# Reading a nanobody interface on an acyl-homoserine-lactone synthase

Glu122 is the residue to find first. It sits on a strand of the target, a negative charge with greasy neighbours: Trp79, Phe82, Ile119, Cys121 and Trp125. Close by, Tyr124, Asp127 and Arg128 add an aromatic ring and both signs of charge, while a loop from Arg89 to Cys95 forms another edge of the site.

The target is an acyl-homoserine-lactone synthase from unclassified Mesorhizobium, possibly one domain of it. The binder is a nanobody, which meets the target mostly through three loops, CDR1 to CDR3. All structures and outcomes here are computed, taken from a model's rating of the interface; none is measured.

Target sequence: MRHEIYVDERGWHELRRPNSREIDPFDTPEAIHLLGIQPGRGVVAGSRLVPSLSPHLMSEIFPQLAEGGVPRRADIYEWTRFFVARDSREPGRPCQAAGVIYCGILEFCIQRGIGNLTIVCEDYWFDRLASIGWCPKQLGSSFKCDDMTIIGVMVDVGPSALAATRQFYRITDPVLWAETPIKRLA

Starting nanobody: QVKLEESGGGSVQAGGSLRLSCAASGHTSNILVMGWFRQVPGKEREGVARIDTIDGITWYADSVRDRFTISQDNAKNTVYLQMNSLKLEDTAIYYCTLKLPRSPYGFTSESVWGQGTQVTVSS

Co-folded model of the target and the binder:
């Protein structure tokens, strides 16, 4: 089944469930949402990028995760809100839907001149990112919260990471669909 | 609503082997990670091994690397910890854990813990 990534750059359009009380202060007009679409099923994966020069999770909540200071540059974005629909997972092999969203993120970053992403995540993500060739670097000491170990990570997002990710997931074609807004995304 | 059931603990002489099992039941489709922690009384719990359920990527503590192997079955509801070349310092209560999403989005989770199973290694 083919998956395609759409970019929504028109501002804040949250996929809201009825009666949701959760508010994300980083879903600003500067946030970029990437959505993985599977024909016949709709949205099966997604993620969000927030400019590091704007307020973001690491800068506002977890600055201690970056011992050298929170990275802030025009070519650095914070990666958040990753998901893959649970019924898209494939036993015994790499998850294709995850691969599509990873490749879409990398393709988007290369296209827009974004060279690095920062991530506030649990420590098991370090191993996952390393395994798919994103070359993670931990920015400081870990932070324990309840039974989570939270770290700040920076990854390289360029042609090398894209090639490694494509190889891992056996994705040979570009997945990023539109370079410009299309009406059905609006 | 996820429950964990551990089995396979017991006593063994140094150099021997044990295999722990952990079966998850209930709403298991959201599981992100399954793994094992261990705790010696009076010390903090330490991670032993984990397996990423999305891509099958494994991690091991340095103290057990090359001696322990984590694996999962075809349904991904059961994980096993094969413990070989056991040492006296491997004596501990071993807890199966799993991680569920804390929200539908993001990189954080919440943990579910088993009751623990004793592993005792003697000389």
């Amino acid at each position: 089944m083919r998956h395609e990534i759409y970019v929504d750059e028109r501002g804040w359009h949250e996929l809201r469930r009825p009666n949701s009380r959760e508010i994300d202060p980083f879903d600003t007009p500067e946030a970029i949402h990437l959505l993985g679409i599977q024909p016949g099923r709709g949205v099966v994966a997604g993620s969000r990028l927030v400019p590091s020069l704007s307020p973001h999770l690491m800068s506002e909540i977890f600055p201690q995760l970056a011992e050298g200071g929170v990275p802030r540059r025009a070519d650095i974005y914070e990666w958040t809100r990753f998901f893959v629909a649970r019924d898209s997972r494939e036993p015994g092999r790499p998850c294709q839907a995850a691969g599509v969203i990873y490749c879409g993120i990398l393709e988007f970053c290369i296209q827009r001149g974004i060279g690095n992403l920062t991530i506030v995540c649990e420590d098991y993500w370090f191993d996952r990112l390393a395994s798919i060739g994103w070359c993670p670097k931990q920015l400081g000491s870990s932070f324990k919260c309840d039974d989570m170990t939270i770290i700040g990570v920076m990854v390289d997002v360029g042609p090398s990471a894209l090639a490694a990710t494509r190889q891992f997931y056996r994705i040979t074609d570009p997945v990023l669909w539109a370079e410009t807004p299309i009406k059905r995304l609006a | 609503q996820v429950k964990l059931e551990e089995s396979g603990g017991g006593s063994v002489q140094a150099g021997g082997s044990l295999r722990l099992s952990c079966a998850a039941s209930g709403h298991t489709s959201n599981i992100l990670v399954m793994g094992w922690f261990r705790q010696v009384p009076g010390k903090e719990r330490e991670g032993v091994a984990r397996i990423d359920t999305i891509d099958g990527i494994t991690w091991y503590a340095d103290s057990v690397r090359d001696r322990f192997t984590i694996s999962q079955d075809n349904a991904k509801n059961t994980v096993y910890l094969q413990m070989n070349s056991l040492k006296l310092e491997d004596t501990a209560i071993y807890y199966c854990t799993l991680k569920l999403p804390r929200s539908p989005y993001g990189f954080t989770s919440e943990s579910v813990w088993g009751q623990g199973t004793q592993v005792t290694v003697s000389s």

Residues are numbered sequentially along each chain, not by an antibody scheme. Each design is compared with the best design so far, beginning with the starting nanobody.

## 1. Ile31→Phe/Arg50→Tyr/Phe107→Ile

Ile31, in CDR1, makes a backbone hydrogen bond to target Arg89. Arg50, in CDR2, packs on Tyr124 and forms a salt bridge with Asp127. Phe107, in CDR3, packs among Trp79, Thr80, Phe82, Ile119, Cys121 and Trp125, and pairs backbone to backbone with Glu122. Any binding penalty from Ile31→Phe/Arg50→Tyr/Phe107→Ile?

Prediction: Yes, a penalty, and a plain one, so the starting nanobody remains the best design so far. The model can't place this variant reliably, which leaves its new contacts unknown. One likely factor is that tyrosine lacks the positive charge arginine offers Asp127.

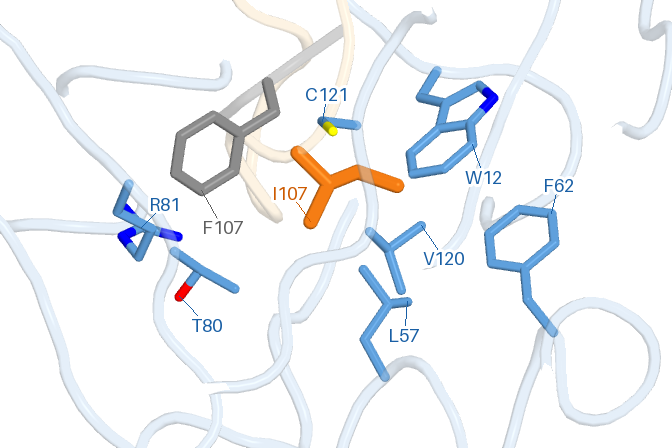
Close-up of Phe107→Ile, with the old side chain gray, the new one orange, and target residues Trp12, Leu57, Phe62, Thr80, Arg81, Val120 and Cys121 blue. Dashes in these pictures mark polar contacts in a single prediction; the description keeps to bonds found in a majority of the models.

## 2. Val33→Asp/Tyr105→Met/Phe107→Tyr

Val33, in CDR1, packs on target Tyr124. Tyr105, in CDR3, only grazes Arg81, and Phe107 fills the greasy pocket beside Glu122. Is it true that Val33→Asp/Tyr105→Met/Phe107→Tyr would leave binding to the target unaffected?

Prediction: No, binding would drop, and by a large margin. The best design so far is unchanged. No dependable pose emerges, so the new contacts can't be read. Aspartate is probably a poor stand-in for valine, swapping a greasy side chain for a charged one against Tyr124's ring.

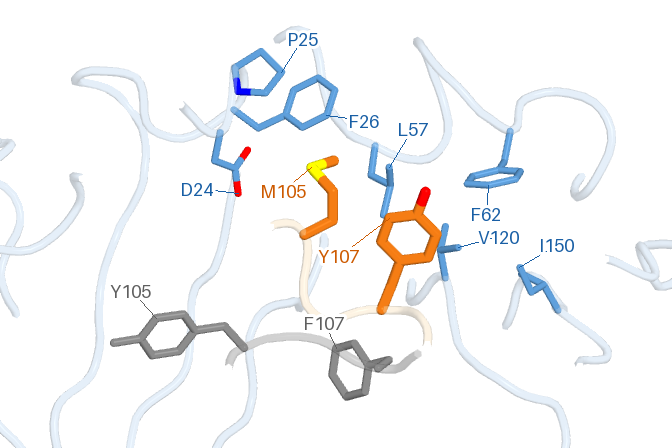
Close-up of Phe107→Tyr and Tyr105→Met, with target residues Asp24, Pro25, Phe26, Leu57, Phe62, Val120 and Ile150.

## 3. Arg102→Glu/Phe107→Tyr/Ser109→His

All three positions are in CDR3. Arg102 packs on target Met148, Phe107 occupies its greasy pocket, and Ser109 hydrogen-bonds to Glu122 through both its backbone and its side chain. What does Arg102→Glu/Phe107→Tyr/Ser109→His do to binding?

Prediction: It weakens binding severely, and the design is set aside. Again the model commits to no placement. Tyrosine keeps the ring of Phe107 but adds a polar hydroxyl among mostly greasy neighbours, which may be part of the cost; the three edits can't be separated.

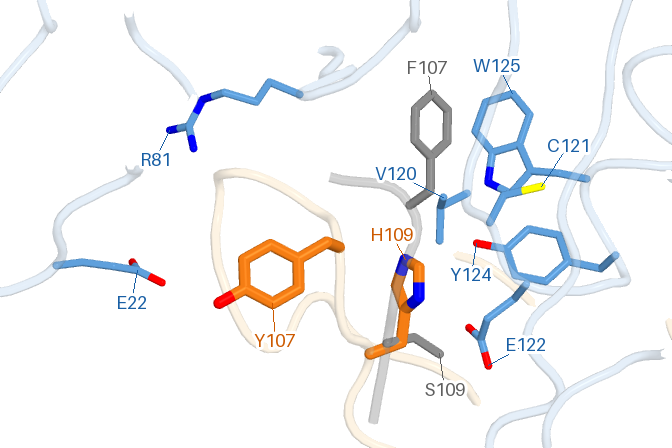
Close-up of Phe107→Tyr and Ser109→His, the variant laid onto the earlier design's pose, with target residues Glu22, Arg81, Val120, Cys121, Glu122, Tyr124 and Trp125.

## 4. Lys99→Arg/Gly106→Ser

Lys99, in CDR3, forms a salt bridge with target Glu122 and packs on it and on Tyr124. Gly106, in the same loop, lightly touches Arg81 and Phe82. Would the Lys99→Arg/Gly106→Ser variant bind the target weaker than the best design so far, or stronger?

Prediction: Weaker, most likely, by a plain margin; nothing is carried forward. The pose is too uncertain to show what replaces the old contacts. Arginine keeps the positive charge, so loss of charge can't be the reason; its bulkier head group may fit less well.

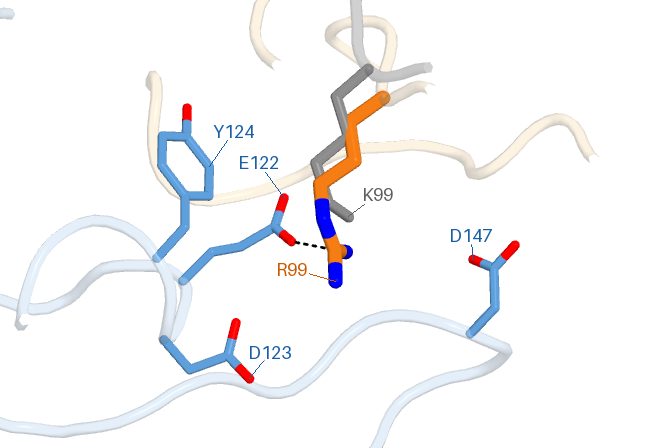
Close-up of Lys99→Arg, with target residues Glu122, Asp123, Tyr124 and Asp147.

## 5. Ser29→Asn/Leu32→Arg/Ile57→Phe

Ser29, in CDR1, hydrogen-bonds to target Arg86 and packs on it. Leu32, also in CDR1, lies lightly against Arg89, Tyr124 and Arg128. Ile57, in CDR2, packs on Arg128 and Ser131. Comment on whether Ser29→Asn/Leu32→Arg/Ile57→Phe favours or disfavours binding to the target.

Prediction: It disfavours binding, plainly, and the best design so far stands. No new contacts can be assigned with confidence. The Leu32 edit brings a positive charge towards two target arginines, so repulsion is a reasonable suspect.

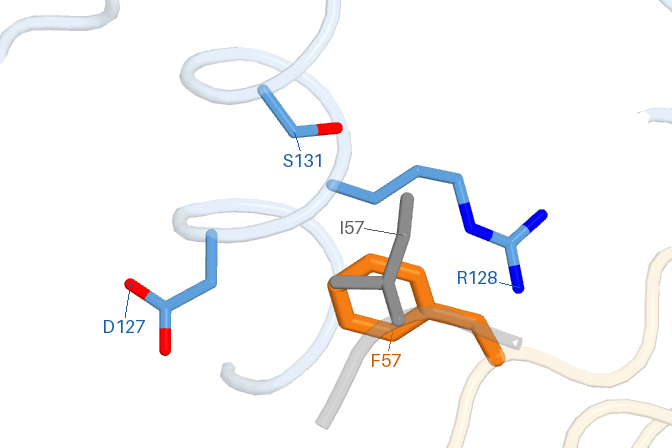
Close-up of Ile57→Phe, with target residues Asp127, Arg128 and Ser131.

## 6. Trp59→Ala/Ser109→Glu

Trp59, in CDR2, has a slight contact with target Asp127. Ser109 holds Glu122 with its backbone and side-chain hydrogen bonds. Would you expect Trp59→Ala/Ser109→Glu to destabilise the binder–target complex?

Prediction: Yes, the complex is likely destabilised, and heavily. The design is dropped, with no trustworthy pose to inspect. Glutamate at 109 would set one negative charge against another at Glu122, which probably hurts.

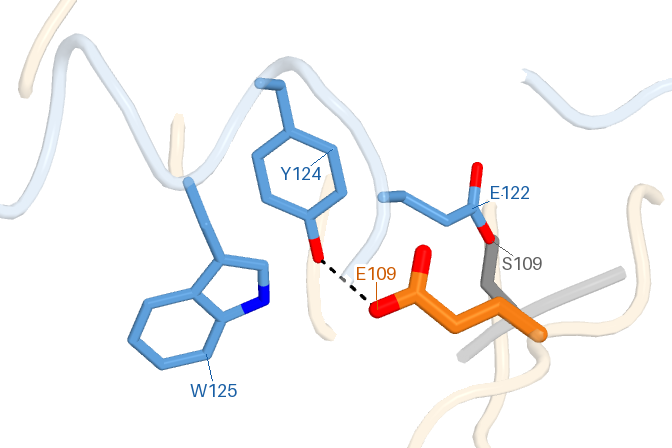
Close-up of Ser109→Glu, with target residues Glu122, Tyr124 and Trp125.

## 7. Asn30→His/Asp55→Glu/Gly106→Lys

Asn30, in CDR1, brushes target Arg89. Asp55, in CDR2, uses its side chain to hydrogen-bond to the backbone of Cys95 and to Tyr169, and packs on Tyr169. Gly106 lightly touches Arg81 and Phe82. Any binding penalty from Asn30→His/Asp55→Glu/Gly106→Lys?

Prediction: Yes, a penalty of plain size, so the best design so far holds. Glu55 looks busy: it keeps both hydrogen bonds, adds a salt bridge with Arg128, pairs through its backbone with Gly92 and Arg93, and packs on Pro94, Cys95 and Tyr169. But the binder shifts, and His30 and Lys106 find no stable partner. Arg50 loses its salt bridge with Asp127 and Lys99 its packing on Tyr124, losses that may outweigh the gains.

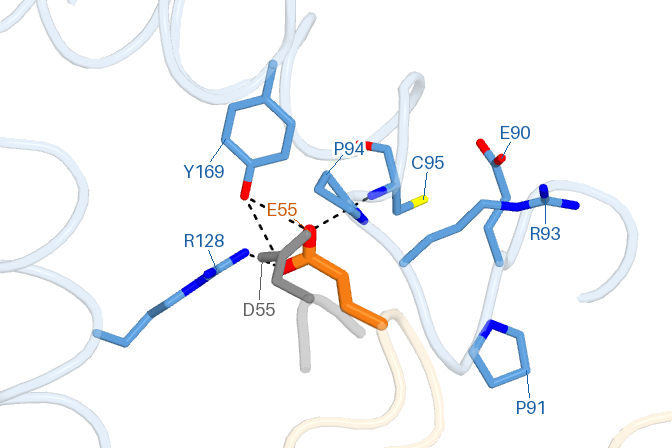
Close-up of Asp55→Glu, with target residues Glu90, Pro91, Arg93, Pro94, Cys95, Arg128 and Tyr169.

## 8. Val33→Ala/Gly106→Ser

Val33 packs on target Tyr124, and Gly106 sits lightly by Arg81 and Phe82. Is it true that Val33→Ala/Gly106→Ser would leave binding to the target unaffected?

Prediction: No, binding would drop, plainly, and neither edit is kept. Ala33 merely skims Tyr124, while Ser106 makes only light contact with Thr80, Arg81 and Phe82. Asp55 gains a salt bridge with Arg128, but Arg50 loses its own with Asp127, and Ile57 no longer packs on Arg128 or Ser131. Alanine's smaller side chain probably fills less of the space beside Tyr124.

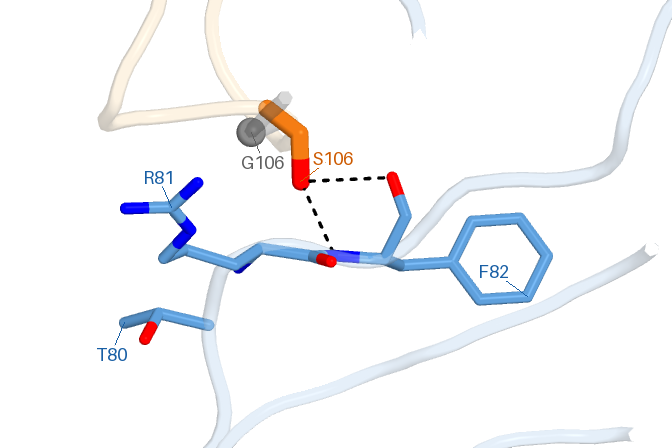
Close-up of Gly106→Ser, with target residues Thr80, Arg81 and Phe82.

## 9. Asn30→Gln/Thr53→Asp

Asn30 and Thr53, the latter in CDR2, each have only a light touch on target Arg89. What does Asn30→Gln/Thr53→Asp do to binding?

Prediction: Nothing notable; binding holds steady, and the best design so far is retained. Asp53 forms salt bridges with Arg86 and Arg89, while Gln30 still just brushes Arg89. Elsewhere, Lys99 stops packing on Glu122 and Phe107 on Thr80. The new charge pairs may simply be offset by those losses.

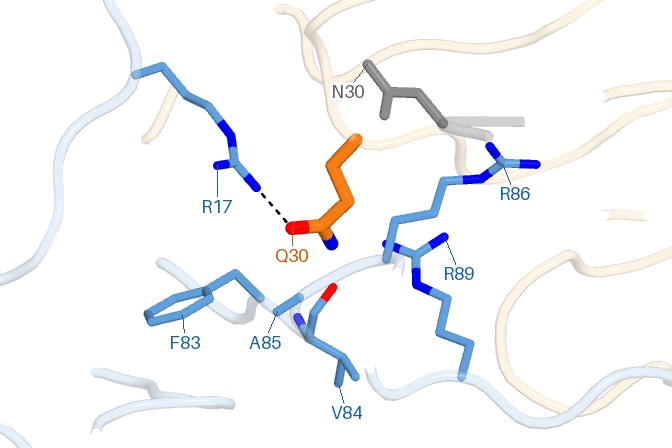
Close-up of Asn30→Gln, with target residues Arg17, Phe83, Val84, Ala85, Arg86 and Arg89.

## 10. Ile54→Leu/Gly106→Met

Ile54, in CDR2, packs on target Arg89 and Cys95. Gly106 has little hold on Arg81 and Phe82. Would the Ile54→Leu/Gly106→Met variant bind the target weaker than the best design so far, or stronger?

Prediction: Stronger, most likely, by a plain margin. Both edits are carried forward in a new best design. Leu54 packs on Phe82 and Ala98 as well as Arg89 and Cys95, and Met106 lightly meets Leu57 and Phe62. Extra greasy surface is the likely benefit, though the pair's shares can't be split.

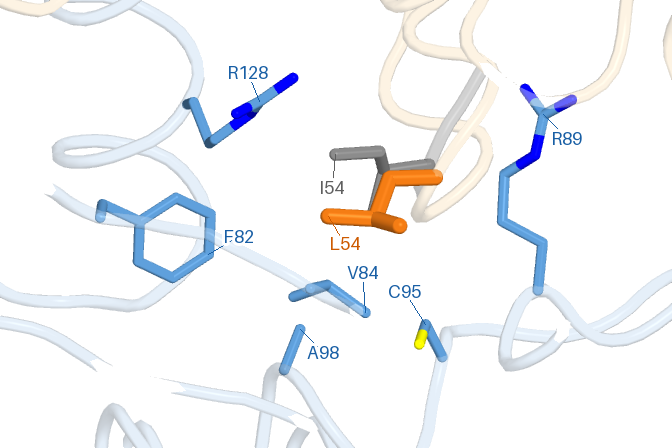
Close-up of Ile54→Leu, with target residues Phe82, Val84, Arg89, Cys95, Ala98 and Arg128.

## 11. Arg50→Asn/Asp55→Glu/Ser111→Pro

Arg50 pairs with target Asp127 and packs on Tyr124. Asp55 hydrogen-bonds to the Cys95 backbone and Tyr169, and packs on Phe168 and Tyr169. Ser111, in CDR3, hydrogen-bonds to Asp147. Comment on whether Arg50→Asn/Asp55→Glu/Ser111→Pro favours or disfavours binding to the target.

Prediction: It disfavours binding strongly, and all three edits are discarded. Glu55 keeps its hydrogen bonds and gains backbone pairing with Gly92, but Asn50 and Pro111 hold nothing steadily. The pose shifts, and Leu54 loses its packing on Arg89. Neutral asparagine can't replace arginine's salt bridge, a probable part of the loss.

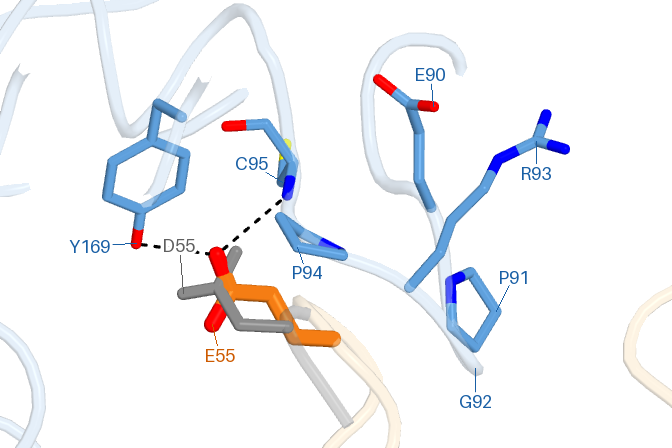
Close-up of Asp55→Glu, with target residues Glu90, Pro91, Gly92, Arg93, Pro94, Cys95 and Tyr169.

## 12. Asn30→Ser/Thr53→Trp/Glu110→Tyr

Asn30 packs on target Arg86, Thr53 hydrogen-bonds to Arg89, and Glu110, in CDR3, has no lasting partner. Would you expect Asn30→Ser/Thr53→Trp/Glu110→Tyr to destabilise the binder–target complex?

Prediction: No, the complex is likely stabilised, by a plain margin, and this becomes the best design so far. Trp53 packs on Pro91 and pairs through its backbone with Gly92. Ser30 stays lightly near Arg86 and Arg89, and Tyr110 brushes Asp147. Tryptophan's broad, greasy ring probably suits the proline, although no edit is tested alone.

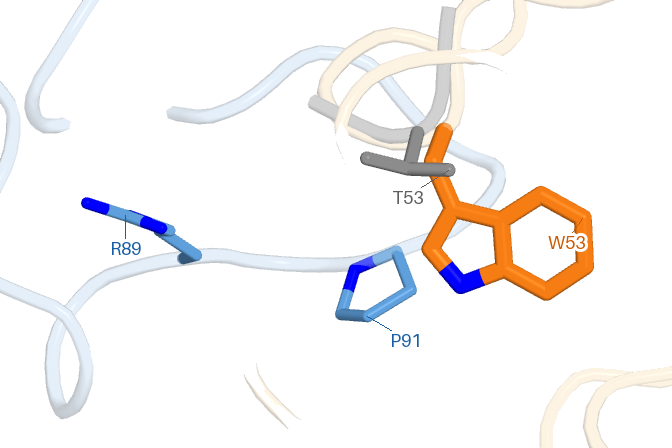
Close-up of Thr53→Trp, with target residues Arg89 and Pro91.

## 13. Leu54→Val/Gly56→Ser

Leu54 now packs on target Arg89, Cys95 and Arg128. Gly56, also in CDR2, grazes Gly92. Any binding penalty from Leu54→Val/Gly56→Ser?

Prediction: Yes, a penalty, and a large one; the best design so far keeps Leu54 and Gly56. Val54 retains only Cys95, and Ser56 has no firm contact. Trp53 also comes away from Pro91. Valine's shorter side chain likely reaches too little of the surface.

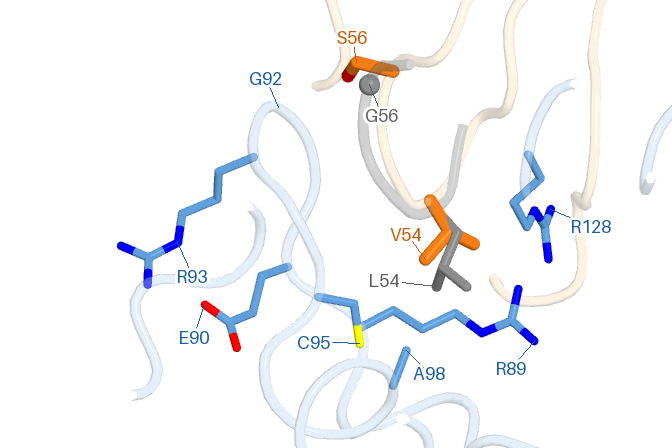
Close-up of Leu54→Val and Gly56→Ser, with target residues Arg89, Glu90, Gly92, Arg93, Cys95, Ala98 and Arg128.

## 14. Ser29→Gln/Asp52→Tyr

Ser29 now only skims target Arg86. Asp52, in CDR2, packs on Arg128 and forms a salt bridge with it. Is it true that Ser29→Gln/Asp52→Tyr would leave binding to the target unaffected?

Prediction: No, binding would drop far, and the design is rejected. Tyr52 packs on Tyr124 and Arg128 and hydrogen-bonds to the backbone of Tyr124, while Gln29 does no more than Ser29 did. Met106 loses its backbone pairing and packing with Phe82. Tyrosine's lack of negative charge, which ends the salt bridge, is a likely cause.

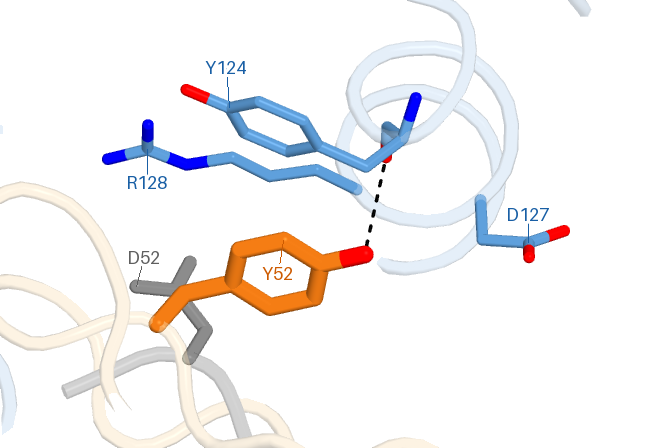
Close-up of Asp52→Tyr, with target residues Tyr124, Asp127 and Arg128.

## 15. Leu32→Tyr/Ser109→Thr

Leu32 rests lightly by target Arg89 and Tyr124, and Ser109 makes its two hydrogen bonds to Glu122. What does Leu32→Tyr/Ser109→Thr do to binding?

Prediction: It weakens binding by a wide margin, leaving the best design so far in place. Yet Thr109 keeps both hydrogen bonds and adds packing on Tyr124, and Tyr32 lightly touches Tyr124 and Arg128. Trp53 loses Pro91, as does Asn74, a framework residue that had hydrogen-bonded to its backbone. These contacts don't fully explain so large a drop.

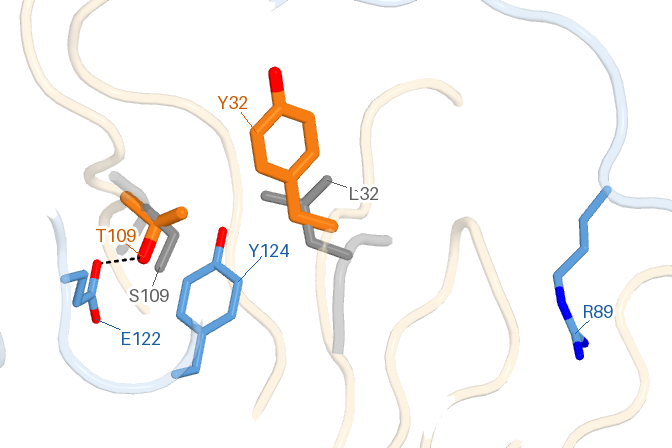
Close-up of Ser109→Thr and Leu32→Tyr, with target residues Arg89, Glu122 and Tyr124.

## 16. Ser30→Glu/Trp59→Thr/Ser111→Asp

Ser30 lightly touches target Arg86 and Arg89, Trp59 packs on Asp127, and Ser111 makes a backbone hydrogen bond to Asp147. Would the Ser30→Glu/Trp59→Thr/Ser111→Asp variant bind the target weaker than the best design so far, or stronger?

Prediction: Weaker, most likely, by a plain margin, so none of these edits stays. Glu30 still only grazes the two arginines, Thr59 brushes Tyr124, and Asp111 has no stable contact. The pose shifts, and Arg102 loses both its salt bridge with Asp147 and its packing on Met148. Placing Asp111 near Asp147 may cause repulsion.

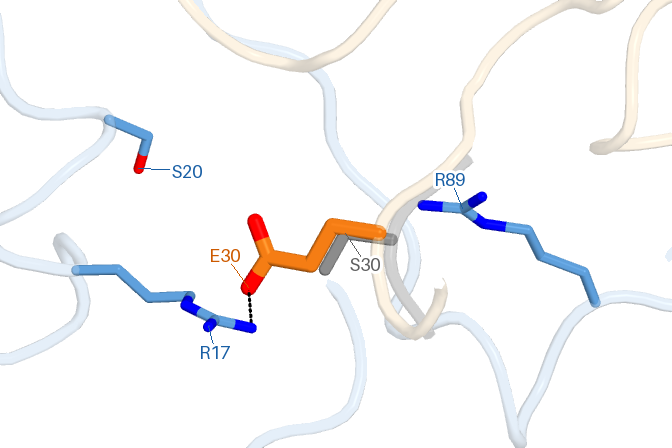
Close-up of Ser30→Glu, the old binder laid onto the new pose, with target residues Arg17, Ser20 and Arg89.

## 17. Arg50→Glu/Lys99→Gln/Phe107→Asn

Arg50 forms a salt bridge with target Asp127, Lys99 forms one with Glu122, and both pack on Tyr124. Phe107 fills the greasy pocket. Comment on whether Arg50→Glu/Lys99→Gln/Phe107→Asn favours or disfavours binding to the target.

Prediction: It disfavours binding, by a large margin, and the best design so far is unchanged. The model gives no pose worth interpreting. Glutamate at 50 would face Asp127 with like charge, a probable contributor among three disruptive edits.

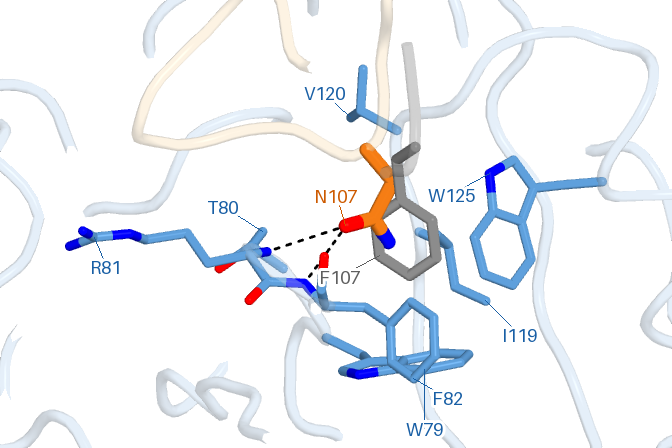
Close-up of Phe107→Asn, with target residues Trp79, Thr80, Arg81, Phe82, Ile119, Val120 and Trp125.

## The overall best design

The overall best is the design from trial 12. It differs from the start by Asn30→Ser, Thr53→Trp, Ile54→Leu, Gly106→Met and Glu110→Tyr. It is predicted to bind far better than the starting nanobody, with moderate confidence in the modelled interface.

Final nanobody: QVKLEESGGGSVQAGGSLRLSCAASGHTSSILVMGWFRQVPGKEREGVARIDWLDGITWYADSVRDRFTISQDNAKNTVYLQMNSLKLEDTAIYYCTLKLPRSPYMFTSYSVWGQGTQVTVSS

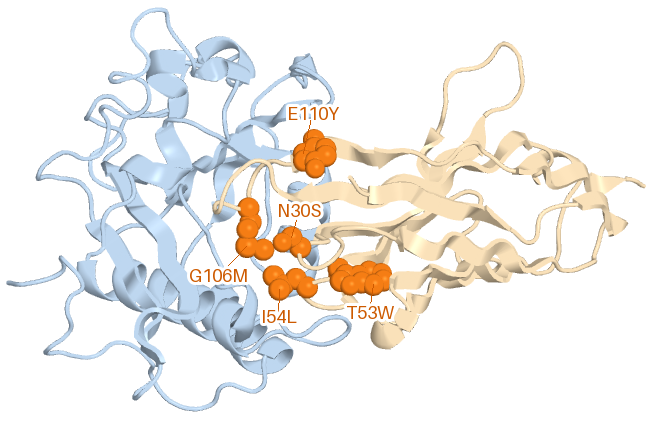
The whole final complex, with the target pale blue, the binder pale orange, and the side chains that differ from the start shown as orange spheres.

## What this target wants from a binder

The predictions favor a greasy, aromatic anchor at binder position 107, set among target Trp79, Phe82, Ile119, Cys121 and Trp125. Isoleucine, tyrosine and asparagine there all belong to losing designs. Around that anchor, charges should match: a positive Arg50 for Asp127, a positive Lys99 for Glu122, and a negative Asp52 for Arg128. Lys99→Arg also sits in a losing design, so charge alone may not be enough.

Small Ser109 is best left beside Glu122, since histidine, glutamate and threonine all appear in large losses. Val33 suits Tyr124 better than aspartate or alanine seems to, and Asp55 looks preferable to glutamate, even though glutamate makes plenty of contacts.

At the edges, the predictions favor leucine at 54, tryptophan at 53 against Pro91, and methionine at 106, where serine and lysine appear only in losing designs. What to avoid is like charge near Glu122, Asp127 or Asp147, polar groups in the greasy pocket, and trimmed side chains at 33 and 54. Because every design combines edits, these are leanings for single positions, not proofs.